# Side-chain edits in a minibinder against LexA

The target is the repressor LexA from Cyanobacteriota.

Target sequence: MILLTHKQQRLADWIADYMQEFGYSPLIEEMRIGLGYTSSAPVQSLLDILEREGVVVRVRKSARTIRFTEQWLRQQQSNQTAPLSLRLPIVGTIAAHSLVEVVSDNEIEWLDFPLFPGSKPSGIEKWFVLRVWGDSMIDALIDHNDLVILKPEPNADAVKNGAIVAARVGTQTTLKYFYRDDEHVTLKPANPNYSDTSVAETEVEIQGVFVGLIRGLLEN

Starting binder: MSRVEIETDSGARLVAEVIEVNGNELVKFTLENLKTGNRIEVIFPGDLDDLILAFKLPGDPSKTAFFRQYKDDDDGEVKPEAFVR

Structure prediction before any mutation:
Amino acid sequence: MILLTHKQQRLADWIADYMQEFGYSPLIEEMRIGLGYTSSAPVQSLLDILEREGVVVRVRKSARTIRFTEQWLRQQQSNQTAPLSLRLPIVGTIAAHSLVEVVSDNEIEWLDFPLFPGSKPSGIEKWFVLRVWGDSMIDALIDHNDLVILKPEPNADAVKNGAIVAARVGTQTTLKYFYRDDEHVTLKPANPNYSDTSVAETEVEIQGVFVGLIRGLLEN
Amino acid sequence: MSRVEIETDSGARLVAEVIEVNGNELVKFTLENLKTGNRIEVIFPGDLDDLILAFKLPGDPSKTAFFRQYKDDDDGEVKPEAFVR
């Protein structure tokens, strides 16, 4: 699986479009102009990377010899079908002061996360999903029935101020902004109709840190 | 704020946009089937890296709707991206 940066992908796409239109490979000067570079050095550097990564082959010092590799073309053909998605477990429903967890592994609902194959954040296999009940985080654009994606964070000291967390205090679990000041933690709702909670840092257990959300569904 | 919008001949709309909430940059991706009105929205923090989303393009099963975000090396800004392939 070949993964490209934004600039590398942009060059590969431009080359593909050019070759589809004209039937032969572009010159470096044509790529420079088409992509808006002021010199050819960035284009040559990106081409070197595309060759090293196995996207293209070319004959050095010979014009119009760029060809896509069979590996890259097979990858592009696979992308024209539905990409395989990573499945994330929906492990419960979280409300303003409670979390109702799925008790049995056989009852776990799975979210098909629409990840491009091989585009995989570190630790994504440990991520989990909660369904939101209510509106305590509405000003953070998190609404009722949203699926929030969380990553485990066993070290509370690593949680940055302003992060959104699922946090346990006593028997209650809640989704809130996290703020730490010395030995105290404030869990702040994103809704003025709800109250802040301030407790000693030792009384808070971080269940997960918010990394994204999915809302709605798409049917063909 | 930075925004990309694409409407396809197949009847799909792709939107990728940077939004700001409580002083934090987020990126919102929206894929809409214009024939049915159904849509899916995905929101990530602007500093999330190395994630590419891929959906079947509504109305054209031979194509894929892609979303990504990246931090531009030249100006340090979060850039949203949407494209069809």
């Amino acid at each position: 699986m070949i993964l490209l940066t934004h600039k590398q992908q942009r060059l590969a796409d431009w080359i593909a479009d050019y070759m589809q239109e004209f039937g032969y490979s572009p010159l470096i000067e044509e790529m420079r102009i088409g992509l808006g570079y002021t010199s050819s050095a960035p284009v040559q550097s990106l081409l070197d990377i595309l060759e090293r990564e196995g996207v293209v082959v070319r004959v050095r010092k010979s014009a119009r010899t760029i060809r896509f590799t069979e590996q890259w073309l097979r990858q592009q053909q696979s992308n024209q079908t539905a990409p395989l998605s990573l499945r994330l477990p929906i492990v419960g429903t979280i409300a303003a002061h409670s979390l109702v967890e799925v008790v049995s592994d056989n009852e776990i609902e799975w979210l098909d996360f629409p990840l491009f194959p091989g585009s995989k954040p570190s630790g994504i296999e440990k991520w989990f999903v909660l369904r939101v009940w209510g509106d305590s985080m509405i000003d953070a654009l998190i609404d009722h029935n949203d699926l929030v994606i969380l990553k485990p964070e066993p070290n509370a000291d690593a949680v940055k101020n302003g992060a959104i967390v699922a946090a346990r205090v006593g028997t209650q679990t809640t989704l809130k902004y996290f703020y730490r000041d010395d030995e105290h933690v404030t869990l702040k709702p994103a809704n003025p109709n709800y109250s802040d909670t301030s407790v000693a840092e030792t009384e808070v257990e971080i269940q997960g840190v918010f990394v994204g959300l999915i809302r709605g569904l798409l049917e063909n | 704020m930075s925004r990309v919008e694409i409407e396809t001949d197949s009847g799909a709309r792709l939107v990728a946009e940077v939004i700001e909430v409580n002083g934090n940059e987020l990126v919102k991706f929206t894929l809409e089937n214009l024939k049915t009105g159904n849509r899916i929205e995905v929101i990530f923090p602007g500093d999330l890296d190395d994630l590419i989303l891929a959906f079947k393009l509504p109305g054209d099963p031979s194509k894929t709707a892609f979303f990504r975000q990246y931090k531009d090396d030249d100006d340090g800004e979060v850039k949203p991206e949407a494209f069809v392939r």

All structures here are modeled, and every effect on binding is an estimate that has not been tested by experiment.

## P58→I

Binder P58 lies in a loop and rests against target L218. Given isoleucine here, the binder is predicted to bind far worse, so the starting design remains the current lead. The mutant has no reliably modeled placement on the target. One possibility is that the loop needs the backbone restraint of proline's ring.

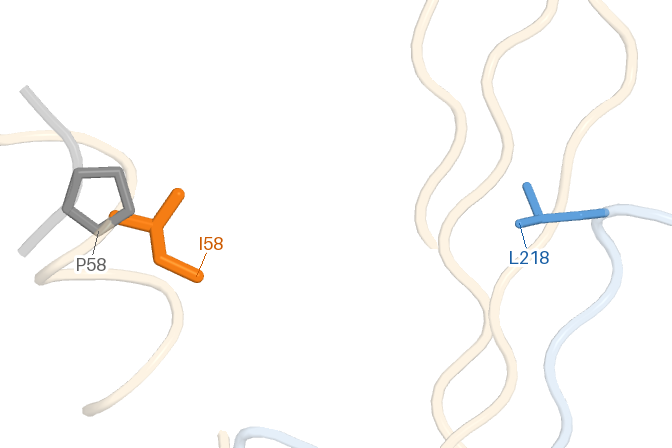
P58→I beside target L218, with the old side chain in gray, the new one in orange and the target in blue. Each close-up shows one of several predicted models, with close polar atoms joined by dashes; only those that persist from model to model count as bonds in the text.

## N22→D

Binder N22, in a loop, lies against target Y177 and hydrogen-bonds to target Y179. The prediction makes N22→D a loss for binding, and the edit is dropped. Aspartate hydrogen-bonds to Y177 in place of both original contacts, and binder P58 loses touch with target L218. The cost may come from placing a negative charge near target D139.

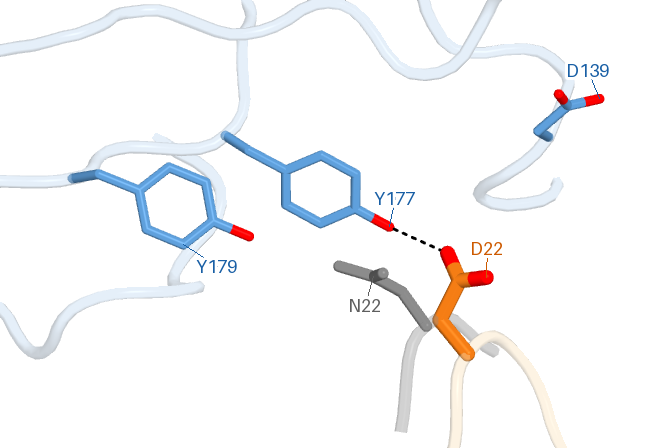
N22→D with target D139, Y177 and Y179.

## E41→Y

On binder strand 4, E41 meets target R215 through a backbone hydrogen bond, side-chain packing and a salt bridge. With E41→Y, the modeled association seems to deteriorate, so glutamate stays. Tyrosine preserves the backbone bond and the packing but cannot pair charges with arginine. The missing salt bridge probably explains the decline, which occurs even though binder K28 no longer sits close to the similarly charged R215.

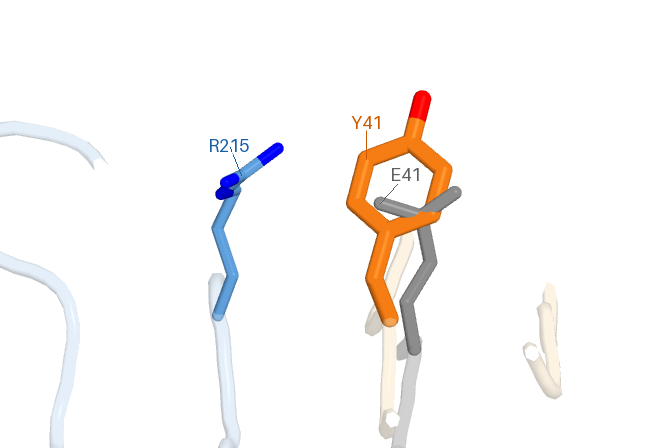
E41→Y opposite target R215.

## L51→D

L51, on binder strand 5, makes a hydrophobic contact with target L115. The aspartate mutant has lower predicted affinity than the current lead and is set aside. D51 only grazes L115. A short, charged side chain is presumably a poor partner for leucine, which offers nothing to replace the water around a carboxylate.

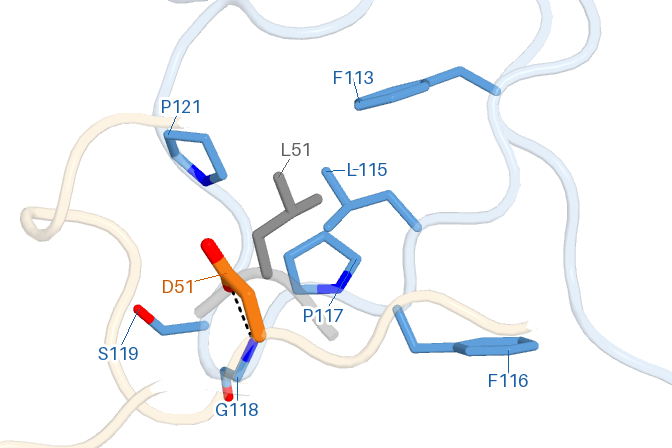
L51→D among target residues including F113, L115, F116 and S119.

## V42→G

Binder V42, on strand 4, sits against target I214. Against LexA, the glycine mutant is predicted to perform far worse than the current lead, which keeps its valine.

G42 scarcely reaches target L213 and I214, and the binder shifts. Some new packing appears, but binder R39 loses its backbone bond to target L217, while binder L31 and I40 part from target L218 and I214, respectively. Glycine likely both removes a hydrophobic support and loosens the strand.

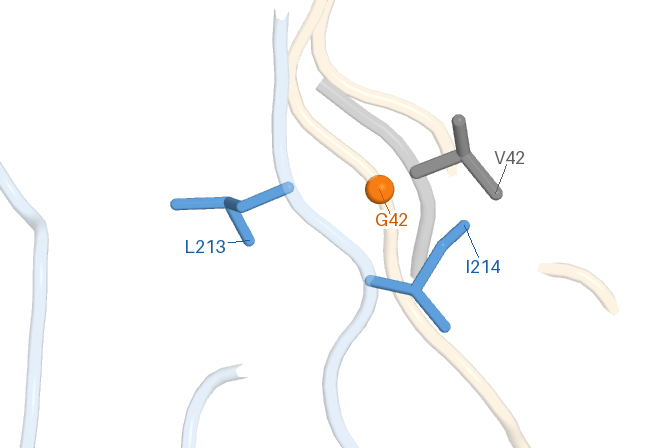
V42→G with target L213 and I214.

## D74→R

Binder loop residue D74 has no persistent target contact in the current lead. If it becomes arginine, the binder is expected to bind no differently, and the edit is not retained. R74 comes near another positive side chain, target R10. Solvent exposure and loop mobility may soften the repulsion.

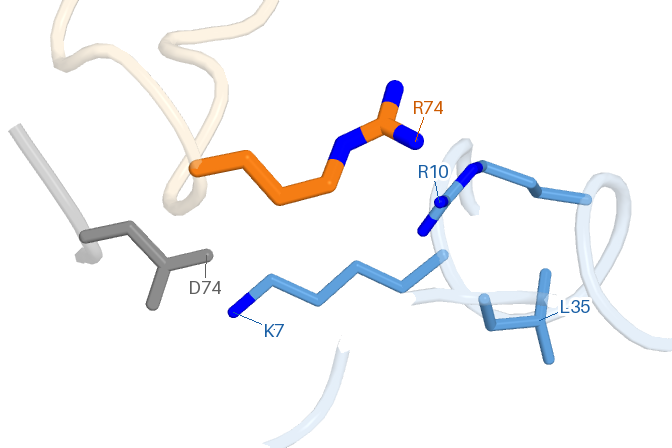
D74→R with target K7, R10 and L35.

## E41→F

This mutant puts phenylalanine in place of binder E41, the strand 4 salt-bridge partner of target R215. By the computed estimate, the edit is a loss for binding, and the current lead stands. Like tyrosine, phenylalanine keeps the backbone bond and packing while giving up the ion pair. Both results suggest that a ring against this arginine cannot substitute for a complementary charge.

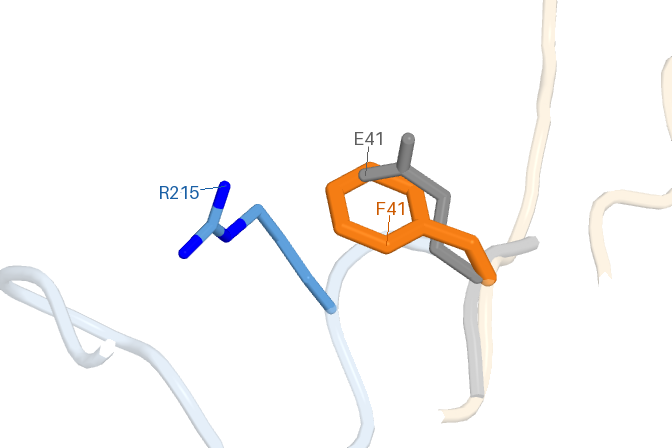
E41→F opposite target R215.

## A54→Y

A54, on binder strand 5, touches target P83 and F116 and pairs its backbone with target P114. With A54→Y, the predicted association seems to hold, and the current lead keeps alanine.

Tyrosine retains those contacts, adds packing against target P114 and L115, and hydrogen-bonds to the backbone of target L84 and S85. There appears to be room for a large ring, but the contacts do not explain why it brings no gain.

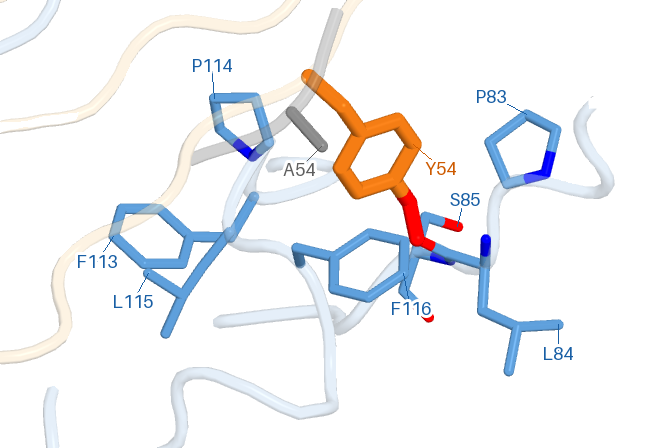
A54→Y with target P83 to S85 and F113 to F116.

## P58→Y

Tyrosine replaces binder P58, the loop residue that leans on target L218. Computed affinity falls far below that of the current lead, and the mutant is discarded. As with isoleucine, no dependable bound arrangement emerges. A branched side chain and an aromatic one fare alike, which points to a need for proline's compactness or backbone geometry.

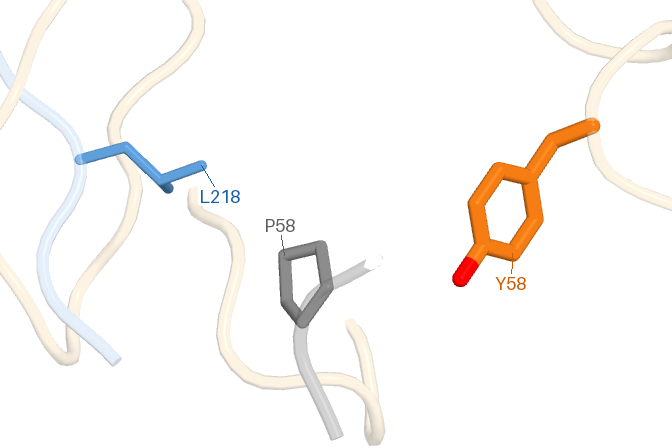
P58→Y near target L218, with the mutant superimposed on the earlier design's pose.

## N38→S

Binder N38, on strand 4, only brushes target L217, L218 and E219. Against the target, the serine mutant is predicted to outperform the current lead, and it takes over that role.

S38 settles against L218 and E219 and hydrogen-bonds to the E219 backbone. The shorter side chain probably lets the target's C-terminal tail approach closely while still offering it a polar partner.

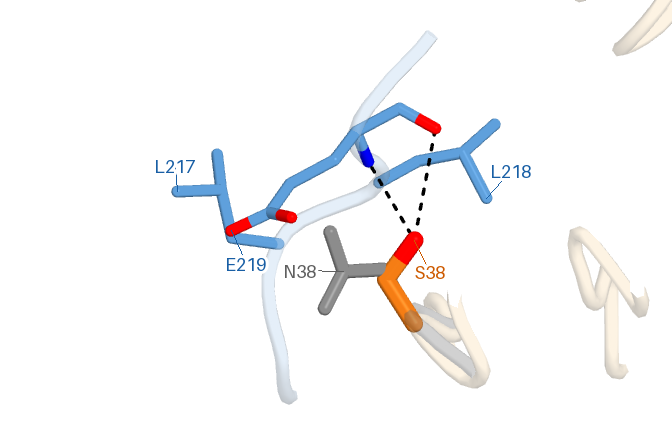
N38→S with target L217, L218 and E219, the old binder superimposed on the new pose.

## I43→M

On binder strand 4, I43 engages target L213 through both backbone pairing and side-chain packing. Given methionine, the binder is expected to bind about as well, so isoleucine stays.

M43 keeps both interactions, suggesting that either hydrophobic side chain serves. Elsewhere, binder D50 gains a hydrogen bond to the backbone of target H6, while binder I52 and F66 lose contact with target L3.

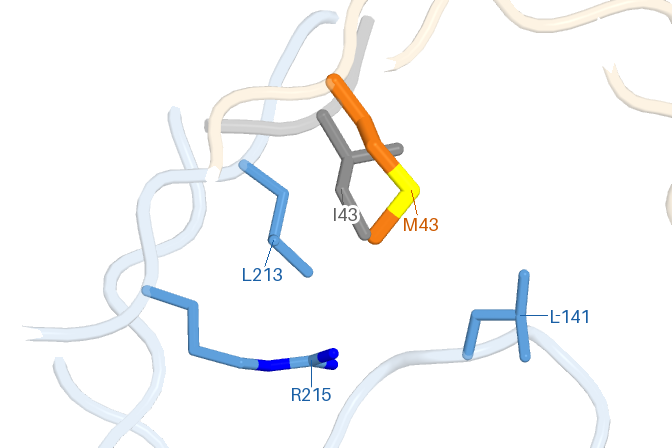
I43→M with target L141, L213 and R215.

## N22→S

Serine replaces binder N22, the loop residue that contacts target Y177 and Y179. In the prediction, this edit is a non-event for binding, and it is not carried forward.

Like aspartate, serine trades the original contacts for a hydrogen bond to Y177. The Y179 bond therefore looks dispensable, and aspartate's charge becomes the likelier cause of its penalty, although the two mutants also differ at binder position 38.

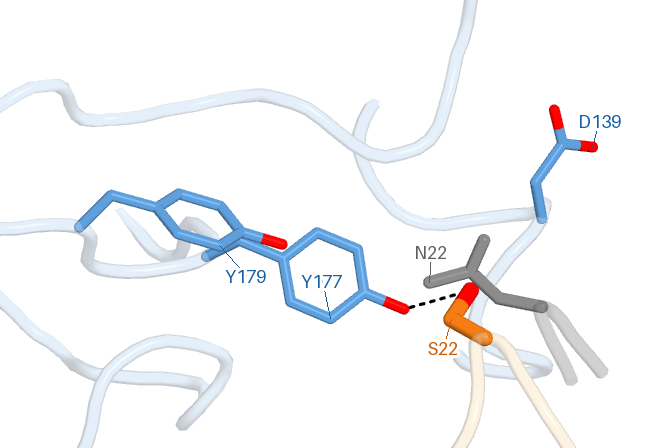
N22→S with target D139, Y177 and Y179.

## P45→M

Binder P45, on strand 4, rests against target V211. With P45→M, the modeled association seems to improve, and this mutant, which also carries S38, becomes the current lead.

Methionine packs against target F210 as well as V211 and forms a backbone hydrogen bond with V211. Proline lacks an amide hydrogen, so replacing it plausibly extends the strand pairing, though the longer side chain may also contribute. In addition, binder N24 now bonds to the backbone of target G162, and binder L48 meets target W127.

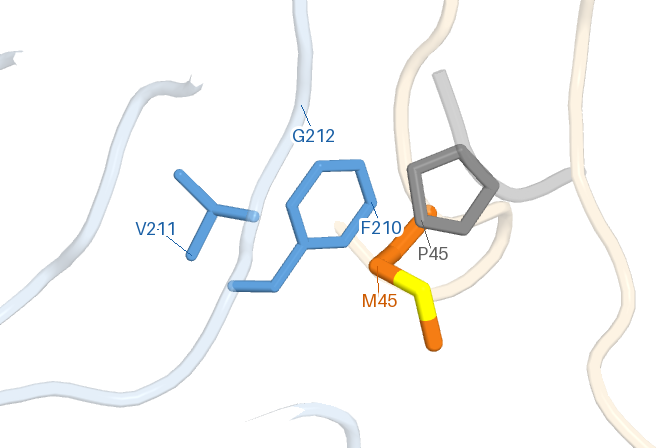
P45→M with target F210, V211 and G212.

## I52→V

In the current lead, I52 on strand 5 touches target L3, F116 and S119, and its backbone hydrogen-bonds to the latter two. The valine mutant roughly matches the current lead in predicted affinity and is not adopted.

Valine keeps both bonds and the F116 packing but no longer packs against L3 or S119, and binder F66 parts from F116. New contacts may compensate: binder D49 forms a salt bridge with target K7, and binder D50 engages target T5.

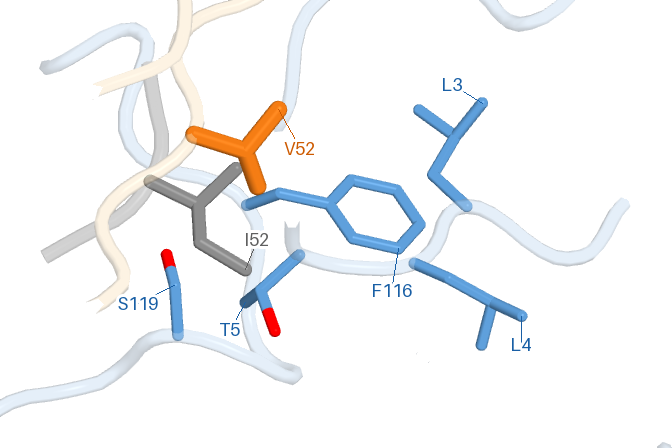
I52→V with target L3, L4, T5, F116 and S119.

## S62→H

Binder S62 sits in a loop, in glancing contact with target N79 and Q80. The histidine mutant is predicted to perform on par with the current lead, which remains unchanged. Histidine makes equally faint contact, so this position seems too peripheral for the added bulk to matter.

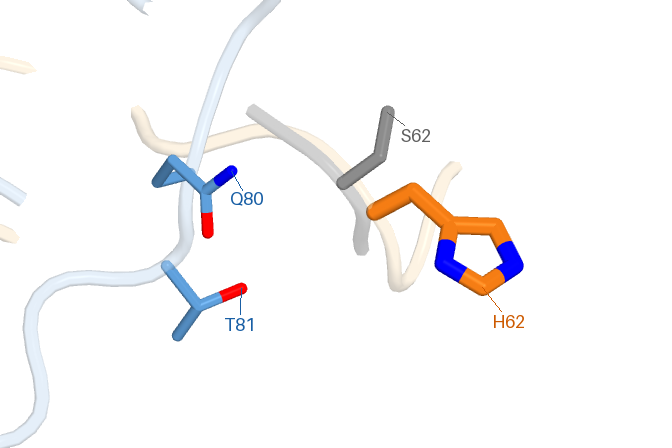
S62→H near target Q80 and T81.

## D49→Y

Binder loop residue D49 has no lasting partner on the target in the current lead. If given tyrosine here, the binder is expected to bind much as before, and aspartate stays. Y49 finds no stable partner either, which probably accounts for the result, although neighboring binder L48 gains contact with target V211.

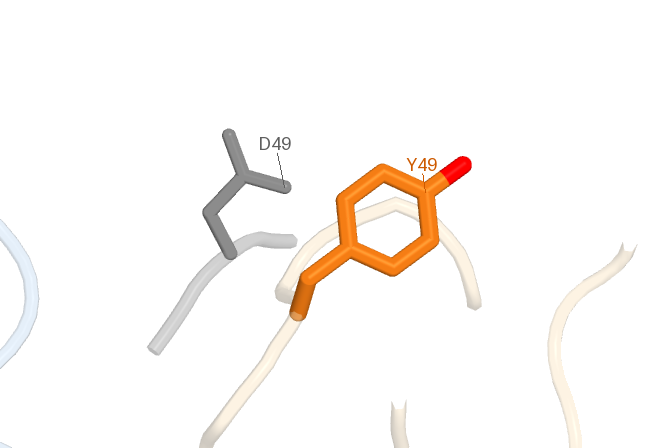
D49→Y, with no target residue near enough to be shown.

## The resulting design

The best design carries N38→S/P45→M. It is predicted to bind far better than the starting binder, and its interface is modeled with confidence.

Final binder: MSRVEIETDSGARLVAEVIEVNGNELVKFTLENLKTGSRIEVIFMGDLDDLILAFKLPGDPSKTAFFRQYKDDDDGEVKPEAFVR

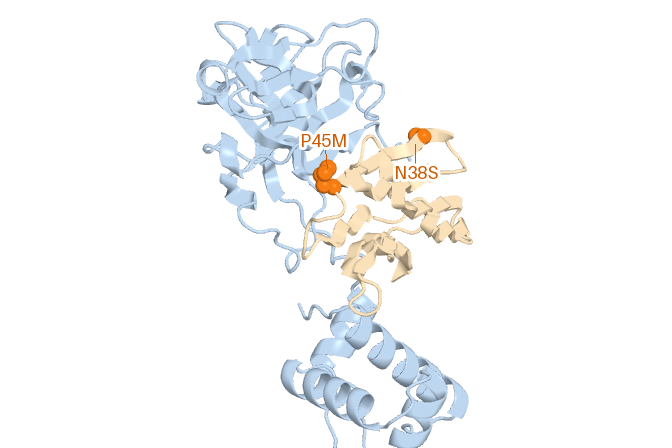
The final complex, with LexA in pale blue, the binder in pale orange and the side chains from N38→S/P45→M as orange spheres.

## What LexA wants from a binder

The predictions favor an interface built on backbone pairing. Binder strand 4 bonds through positions 39, 41, 43 and 45 to target L217, R215, L213 and V211, while strand 5 bonds through positions 52 and 54 to target F116 and P114.

Along binder strand 4, they favor a small polar side chain at 38 for the target's tail, a negative charge at 41 for target R215, and a hydrophobic side chain at 42 for target I214. Position 43 accepts isoleucine or methionine. At 45, methionine offers both a free backbone amide and nonpolar reach to target F210. Elsewhere on the binder, the preferences are for leucine at 51, proline at 58 and a neutral polar residue at 22.

The same predictions argue against aromatic rings at binder position 41, glycine at 42, aspartate at 22 or 51, and bulky replacements for P58. They are indifferent to the edits tried at loop positions 49, 62 and 74, to valine at 52 and to tyrosine at 54, where added contacts alone bring no expected gain in affinity.